Design review of an antibody Fv against a Chloroflexota response regulator

This site poses a problem of mixed chemistry. Along the end of a helix and the neighbouring loops, nonpolar side chains lie among acids, bases and exposed backbone groups, so a binder has to cover greasy surface without leaving buried polar atoms short of partners. The target is a Chloroflexota response regulator containing a CheY-like receiver domain and an HTH DNA-binding domain; the sequence here may cover only one domain.

Target sequence: MKMIRVLIADDHALVRESVRAILANEGDIEIVATAGNGQEAIDLTASHHPDVVVMDISMPKMDGIHATEIIHSKQESTGIVILSMHVNAALIQQALRMGARGYVLKRQVTDELPKAIRAAYLGDVFLSSAIPASYLPR

Starting Fv: VH: EVQLVQSGAEVKKPGSSVKVSCKASGGSFSKYSISWVRQAPGQGLEWMGAIRPKRGRTNYAQKFQGRVTITADESTSTAYMELSSLRSEDTAVYYCARSLGLFVSLKYWGQGTLVTVSS VL: NFMLTQPHSVSESPGKTVTISCTRSSGERVFLYIQWYQQRPGSAPTTVIYESSNRLSGVPDRFSGSIDSSSNSASLTISGLKTEDEADYYCQSVDVSERELIFGGGTKLTVL

Nothing here has been assayed, and all structures and effects on binding are computed predictions. Numbering runs sequentially along each chain and follows no antibody convention. Each variant is made from and compared with the reference, the best design up to that point.

Variant 1. With heavy-chain p.Phe103Met and light-chain p.Val96Glu, the Fv is predicted to keep about the affinity of the reference. In CDR-H3, methionine rests against target Leu122 as phenylalanine does, and adds a backbone hydrogen bond to it. In CDR-L3, glutamate retains valine's contacts with target Arg118, Ala119 and Leu122 but brings its charge near target Asp124. A new salt bridge from light-chain Arg29 to that aspartate may offset the repulsion. Neither mutation is kept.

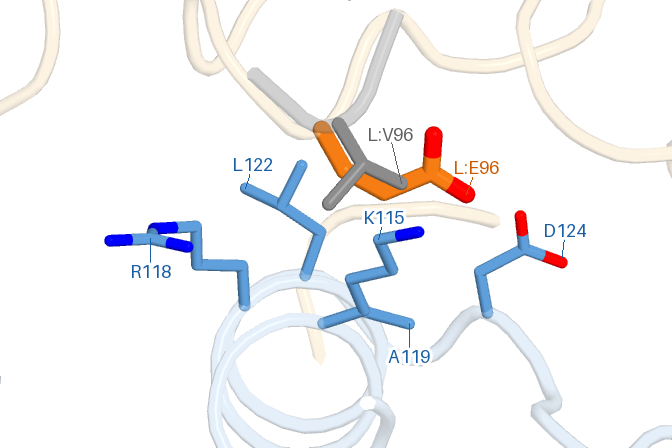
Light-chain p.Val96Glu, with the old side chain in gray, the new one in orange, and target residues including Arg118, Leu122 and Asp124 in blue. Throughout, dashed lines are the polar contacts of just the one model drawn; some don't hold up in repeat predictions, and the text doesn't count them.

Variant 2. Between the reference and the variant carrying heavy-chain p.Lys31Glu and p.Arg55Asn, neither is predicted to be the better binder. The charge reversal in CDR-H1 trades a salt bridge with target Glu76 for hydrogen bonds to the backbone of target Glu76 and Ser77. In CDR-H2, asparagine gives up arginine's hydrogen bond to target His49 and finds no steady partner. The original polar contacts seem replaceable in this setting, and the reference stands.

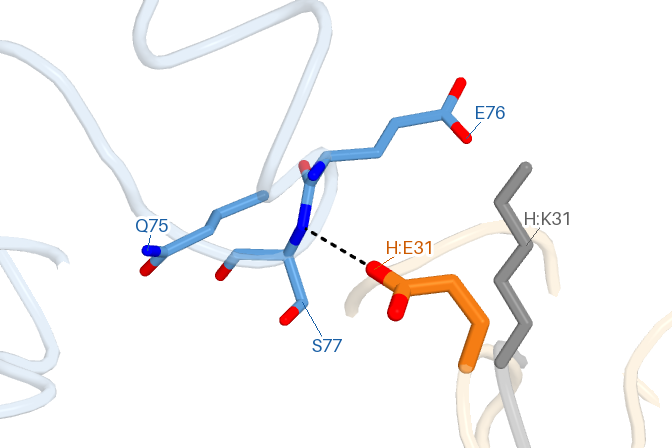
Heavy-chain p.Lys31Glu beside target Gln75, Glu76 and Ser77.

Variant 3. With heavy-chain p.Lys54Ala and light-chain p.Asn54Met, the modelled complex stays about as strong as before. Old and new side chains alike only graze the target, at Gln75 from CDR-H2 and at Arg138 from CDR-L2. Such marginal contact probably explains why the changes in chemistry matter so little. Neither is carried forward.

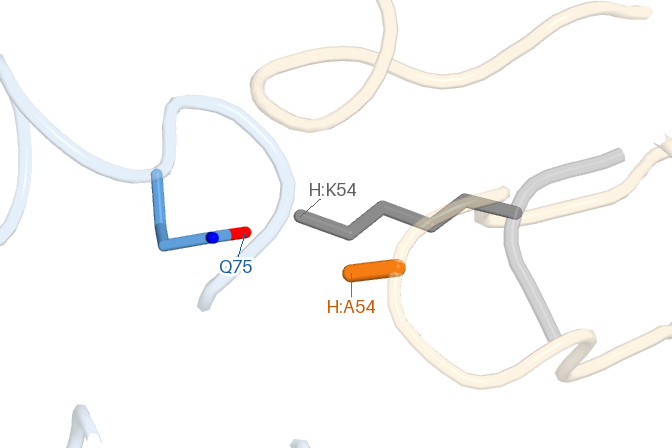
Heavy-chain p.Lys54Ala beside target Gln75.

Variant 4. In the model, heavy-chain p.Arg52Ser and light-chain p.Phe31Val appear to leave the Fv no better or worse at binding. Serine in CDR-H2 loses arginine's hydrogen bond to the backbone of target Tyr121, while valine in CDR-L1 falls short of target Val125 and Phe126, which the ring covers. Light-chain Arg29 may compensate through new bonds to target Asp124 and the Val125 backbone. The starting design remains the reference.

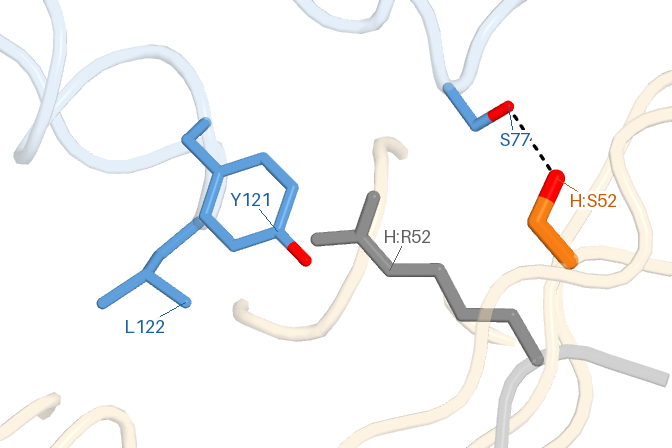
Heavy-chain p.Arg52Ser with target Ser77, Tyr121 and Leu122.

Variant 5. When heavy-chain p.Phe103Met and light-chain p.Asp95Tyr are applied, binding is expected to persist essentially unchanged. Methionine again preserves the contact with target Leu122 and adds a backbone hydrogen bond, suggesting that this position does not need an aromatic ring. The CDR-L3 aspartate only brushes that leucine, and tyrosine makes no lasting contact. Both mutations are set aside.

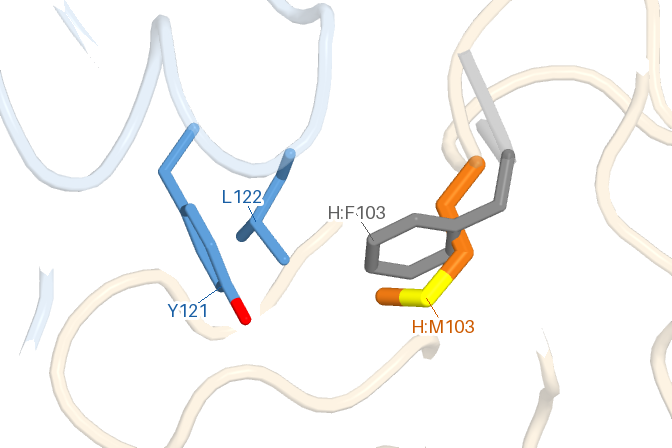
Heavy-chain p.Phe103Met with target Tyr121 and Leu122.

Variant 6. The variant with heavy-chain p.Arg52Leu and light-chain p.Leu32Ser is predicted to be a stronger binder than the reference. In CDR-L1, a leucine that hardly reaches target Asp124 becomes a serine that hydrogen-bonds to it, a natural pairing of hydroxyl and carboxylate. Heavy-chain position 52 loses its bond to the target Tyr121 backbone, but heavy-chain Arg57 settles against that tyrosine and heavy-chain Arg55 bonds to target Ser77. Either the serine or the CDR-H2 adjustment could account for the gain. Both mutations enter the reference.

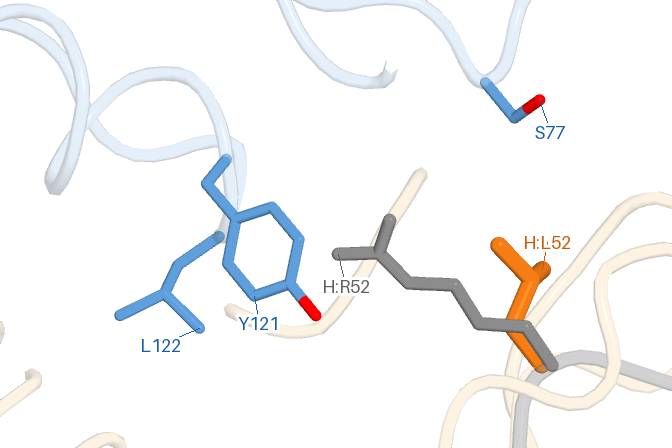
Heavy-chain p.Arg52Leu with target Ser77, Tyr121 and Leu122.

Variant 7. With heavy-chain p.Leu102Gly and light-chain p.Arg99Leu, the Fv is predicted to lose affinity. Glycine removes the CDR-H3 side chain that lies across target Ser77, Leu122 and Gly123. The CDR-L3 arginine spans target Met1, Ile4, Tyr121 and Leu122, bonds to the Lys2 backbone and forms a salt bridge with Asp28; leucine reaches only target Arg118 and Leu122. Both losses plausibly contribute, and neither mutation is kept.

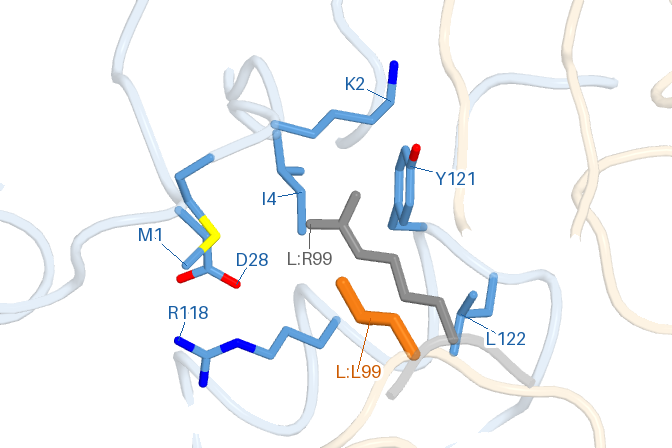
Light-chain p.Arg99Leu with target Met1, Asp28, Arg118, Tyr121 and Leu122.

Variant 8. Between the reference and the variant carrying light-chain p.Ser32Asp and p.Arg99Asn, the better predicted binder is the reference, by a wide margin. The variant cannot be placed reliably on the target, so its contacts are unknown. Judging from the reference, aspartate would face target Asp124 with a like charge, and asparagine would be too short to replace arginine's contacts. The reference stands.

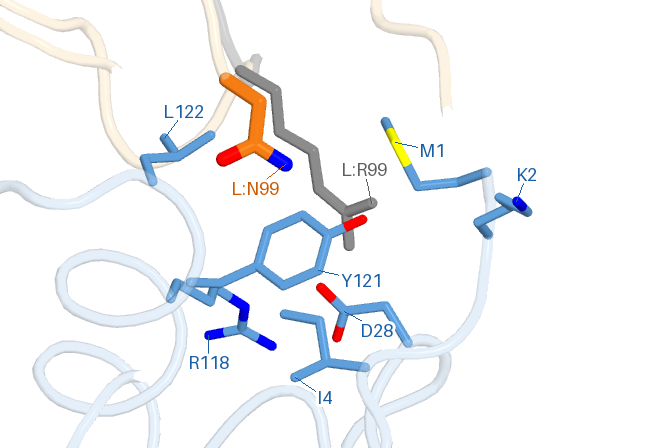
Light-chain p.Arg99Asn laid onto the reference pose, with target Met1, Asp28, Tyr121 and Leu122.

Variant 9. Owing to light-chain p.Val94Met and p.Arg99Asp, the complex is predicted to weaken greatly. Again no dependable bound structure emerges. Aspartate would put a negative charge where arginine pairs with target Asp28, and methionine would need more room than valine beside target Asp124, but both explanations are inferred from the reference. Neither mutation is retained.

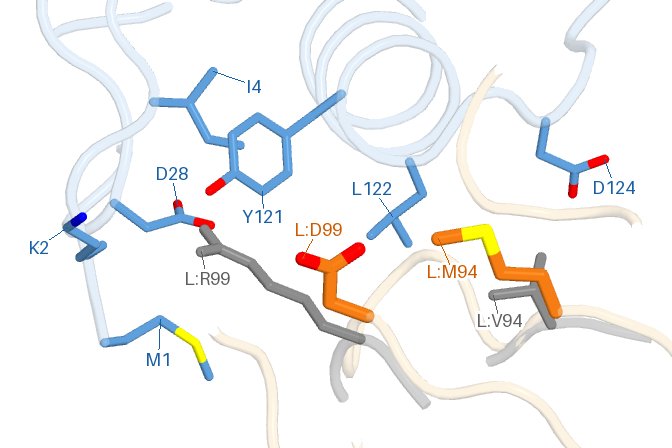
Light-chain p.Arg99Asp and p.Val94Met laid onto the reference pose, with target Asp28, Tyr121, Leu122 and Asp124.

Variant 10. In the model, light-chain p.Tyr33Arg and p.Asp95Gly appear to leave the Fv much worse at binding. The CDR-L1 tyrosine lies against target Asp124 and Val125 and hydrogen-bonds through its backbone to the aspartate. Arginine scarcely engages either, despite its complementary charge. Light-chain position 95 stays marginal to target Leu122, so the lost ring is the likelier cause, although glycine could also loosen CDR-L3. The reference is unchanged.

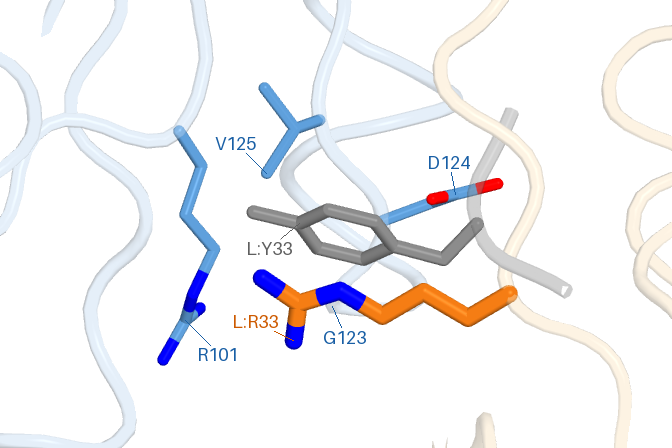
Light-chain p.Tyr33Arg with target Arg101, Gly123, Asp124 and Val125.

Variant 11. When heavy-chain p.Leu52Tyr and light-chain p.Arg99Ile are applied, binding is expected to weaken sharply. Tyrosine turns a glancing contact with target Ser77 into close packing and a hydrogen bond. Isoleucine keeps contact with target Tyr121 and Leu122 but loses the target's N-terminal residues and Asp28. Any benefit from tyrosine seems too small to cover the loss of arginine's reach, and both mutations are dropped.

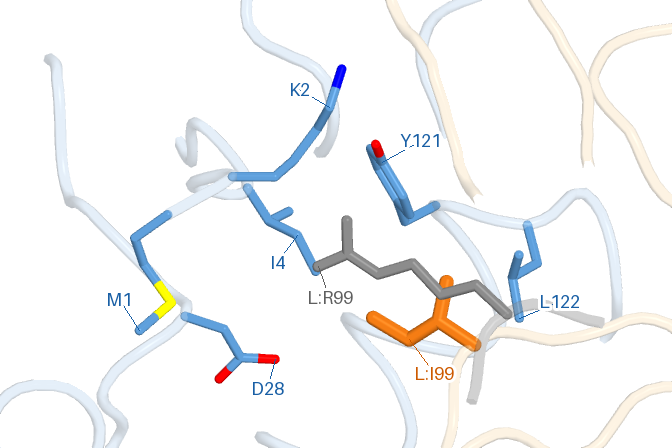
Light-chain p.Arg99Ile with target Met1, Asp28, Tyr121 and Leu122.

Variant 12. The variant with light-chain p.Val94Ile and p.Arg99Leu is predicted to be a far weaker binder than the reference. Isoleucine extends valine's contact with target Asp124 to Ala119 and Leu122. Leucine again touches target Arg118 and Leu122, leaving arginine's other partners uncovered. Extra nonpolar contact on the helix apparently does not replace them, and the reference stands.

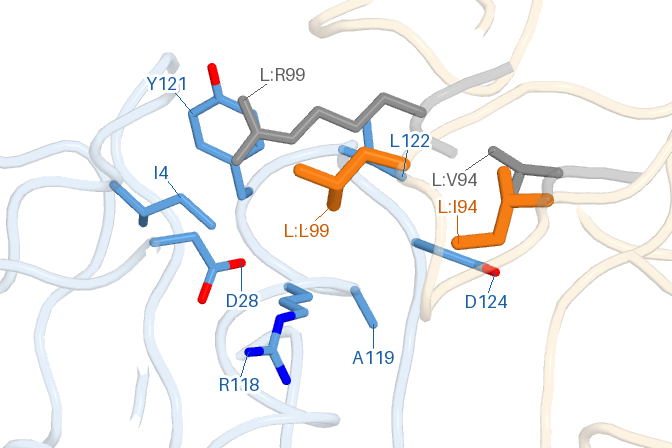
Light-chain p.Arg99Leu and p.Val94Ile with target Asp28, Arg118, Ala119, Leu122 and Asp124.

Variant 13. With heavy-chain p.Leu100Asn and p.Gly101Arg, the Fv is predicted to gain affinity. Neither original CDR-H3 residue contacts the target steadily, nor does the asparagine. The new arginine reaches target His72 and Arg101 and hydrogen-bonds to the backbone of target Gly99, while light-chain Phe31 and Tyr33 gain contact with target Leu136 and Arg101, respectively. The wider interface may outweigh repulsion between the two arginines, though asparagine could also help by altering the loop's shape. Both mutations enter the reference.

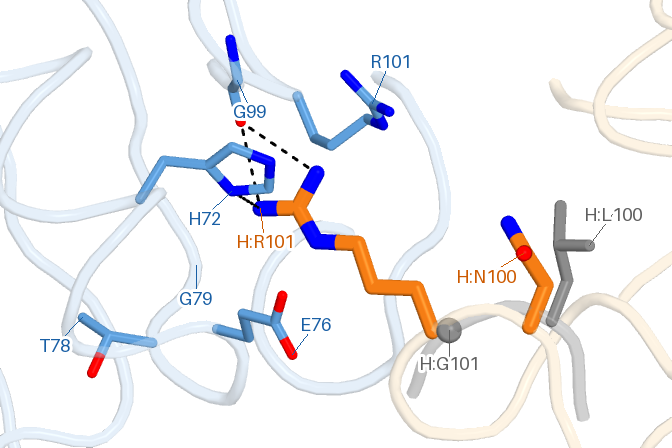
Heavy-chain p.Gly101Arg and p.Leu100Asn with target His72, Glu76, Gly99 and Arg101.

Variant 14. Between the reference and the variant carrying heavy-chain p.Lys54Ile and p.Arg57Thr, the better predicted binder is the variant. Isoleucine skims target Ser77, where lysine has no steady contact. Threonine rests against target Lys2, giving up arginine's salt bridge with target Asp51 and its contact with Tyr121. Heavy-chain Arg55 changes partners, now lying against target Asp51 and bonding to the backbone of Ser77 and Tyr121. Removing neighbouring positive charges may let it sit more favourably. Both mutations are carried forward.

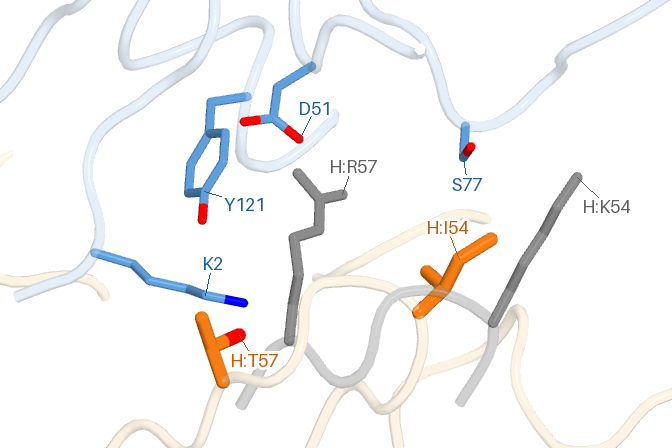
Heavy-chain p.Arg57Thr and p.Lys54Ile with target Lys2, Asp51, Ser77 and Tyr121.

Variant 15. Owing to light-chain p.Phe31Tyr and p.Arg99Leu, the modelled complex weakens. Phenylalanine in this reference covers target Val125, Leu127, Leu136 and Pro137. Tyrosine instead meets target Ala133 and bonds to the Ile131 backbone, perhaps drawn off the nonpolar patch by its hydroxyl. Arginine now contacts target Met1, Tyr121 and Leu122, without the earlier salt bridge, and leucine exchanges the Met1 contact for one with Arg118. Either change could be responsible, and neither is kept.

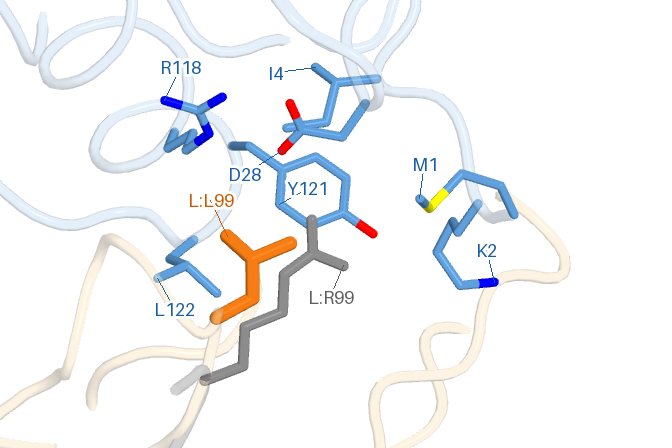
Light-chain p.Arg99Leu with target Met1, Arg118, Tyr121 and Leu122.

Variant 16. In the model, heavy-chain p.Ile54Leu and light-chain p.Arg99Asn appear to leave the Fv much worse at binding. Asparagine retains target Leu122 but loses Met1 and Tyr121. Leucine gives up only a faint contact with target Ser77, which points to the shortened light-chain residue as the larger cost. However, heavy-chain Arg55 also loses its bond to that serine's backbone, so the attribution is uncertain. The reference stands.

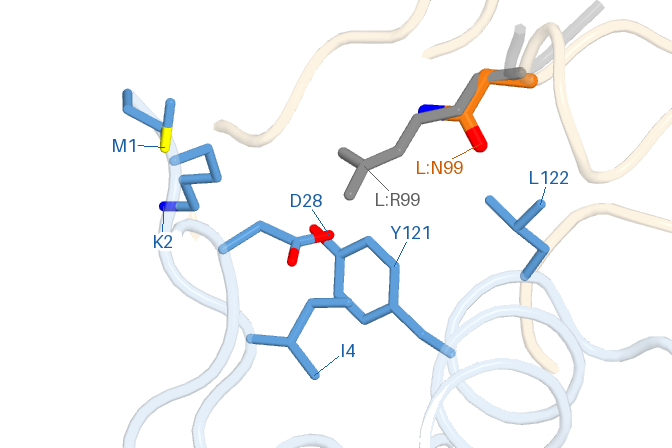
Light-chain p.Arg99Asn with target Met1, Tyr121 and Leu122.

Variant 17. When heavy-chain p.Leu102Gly and light-chain p.Arg99Leu are applied to the present reference, binding is expected to weaken greatly. Glycine again gives up close contact with target Ser77, Leu122 and Gly123, and the light-chain leucine touches target Arg118 in place of Met1. Heavy-chain Arg55 also shifts, losing its packing against target Asp51 and its bond to Lys2. That disturbance may be why this pair costs more than in variant 7. Neither mutation is kept.

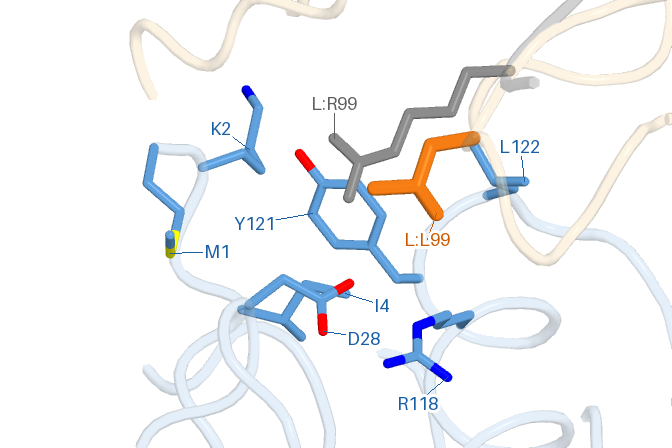
Light-chain p.Arg99Leu with target Met1, Lys2, Arg118, Tyr121 and Leu122.

The best design overall is variant 14, which is predicted to bind far better than the start and has a confidently modelled interface. It carries heavy-chain p.Arg52Leu, p.Lys54Ile, p.Arg57Thr, p.Leu100Asn and p.Gly101Arg, with light-chain p.Leu32Ser.

Final Fv: VH: EVQLVQSGAEVKKPGSSVKVSCKASGGSFSKYSISWVRQAPGQGLEWMGAILPIRGTTNYAQKFQGRVTITADESTSTAYMELSSLRSEDTAVYYCARSNRLFVSLKYWGQGTLVTVSS VL: NFMLTQPHSVSESPGKTVTISCTRSSGERVFSYIQWYQQRPGSAPTTVIYESSNRLSGVPDRFSGSIDSSSNSASLTISGLKTEDEADYYCQSVDVSERELIFGGGTKLTVL

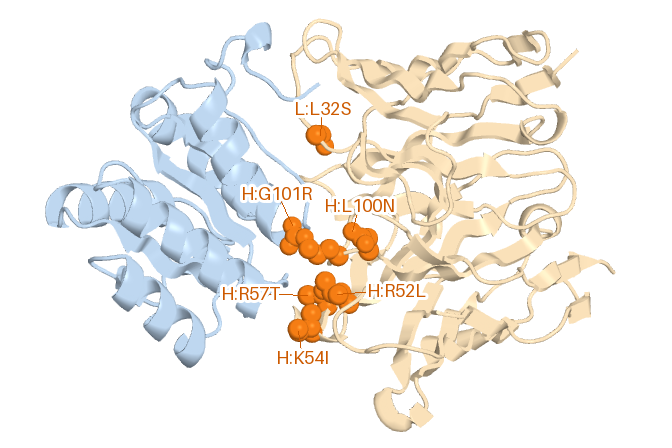
The whole final complex, with the target in pale blue, the binder in pale orange, and side chains that differ from the start as orange spheres.

The predictions favor a binder that surrounds target Tyr121 to Val125 with nonpolar surface while satisfying the polar groups nearby. Heavy-chain Leu102, Val104 and either phenylalanine or methionine at 103 cover target Leu122, together with light-chain Val96. Target Asp124 appears best served by a small hydrogen-bond donor at light-chain 32 and tyrosine at 33. Light-chain Phe31 covers the adjoining hydrophobic patch, and light-chain Glu51 pairs with target Arg101.

Around this core, the predictions favor long side chains in particular places: arginine at light-chain 99 reaching the target's N-terminus, arginine at heavy-chain 101 reaching target backbone with asparagine beside it, and heavy-chain Arg55 meeting target Asp51 with uncharged neighbours at 52, 54 and 57.

They argue against replacing light-chain Arg99, since every variant with a shorter residue there has weaker predicted binding, whether or not its reference has the salt bridge to target Asp28. Glycine at heavy-chain 102, arginine at light-chain 33 and an acid at light-chain 32 also look best avoided. All mutations come in pairs, so each preference at a single position remains an inference.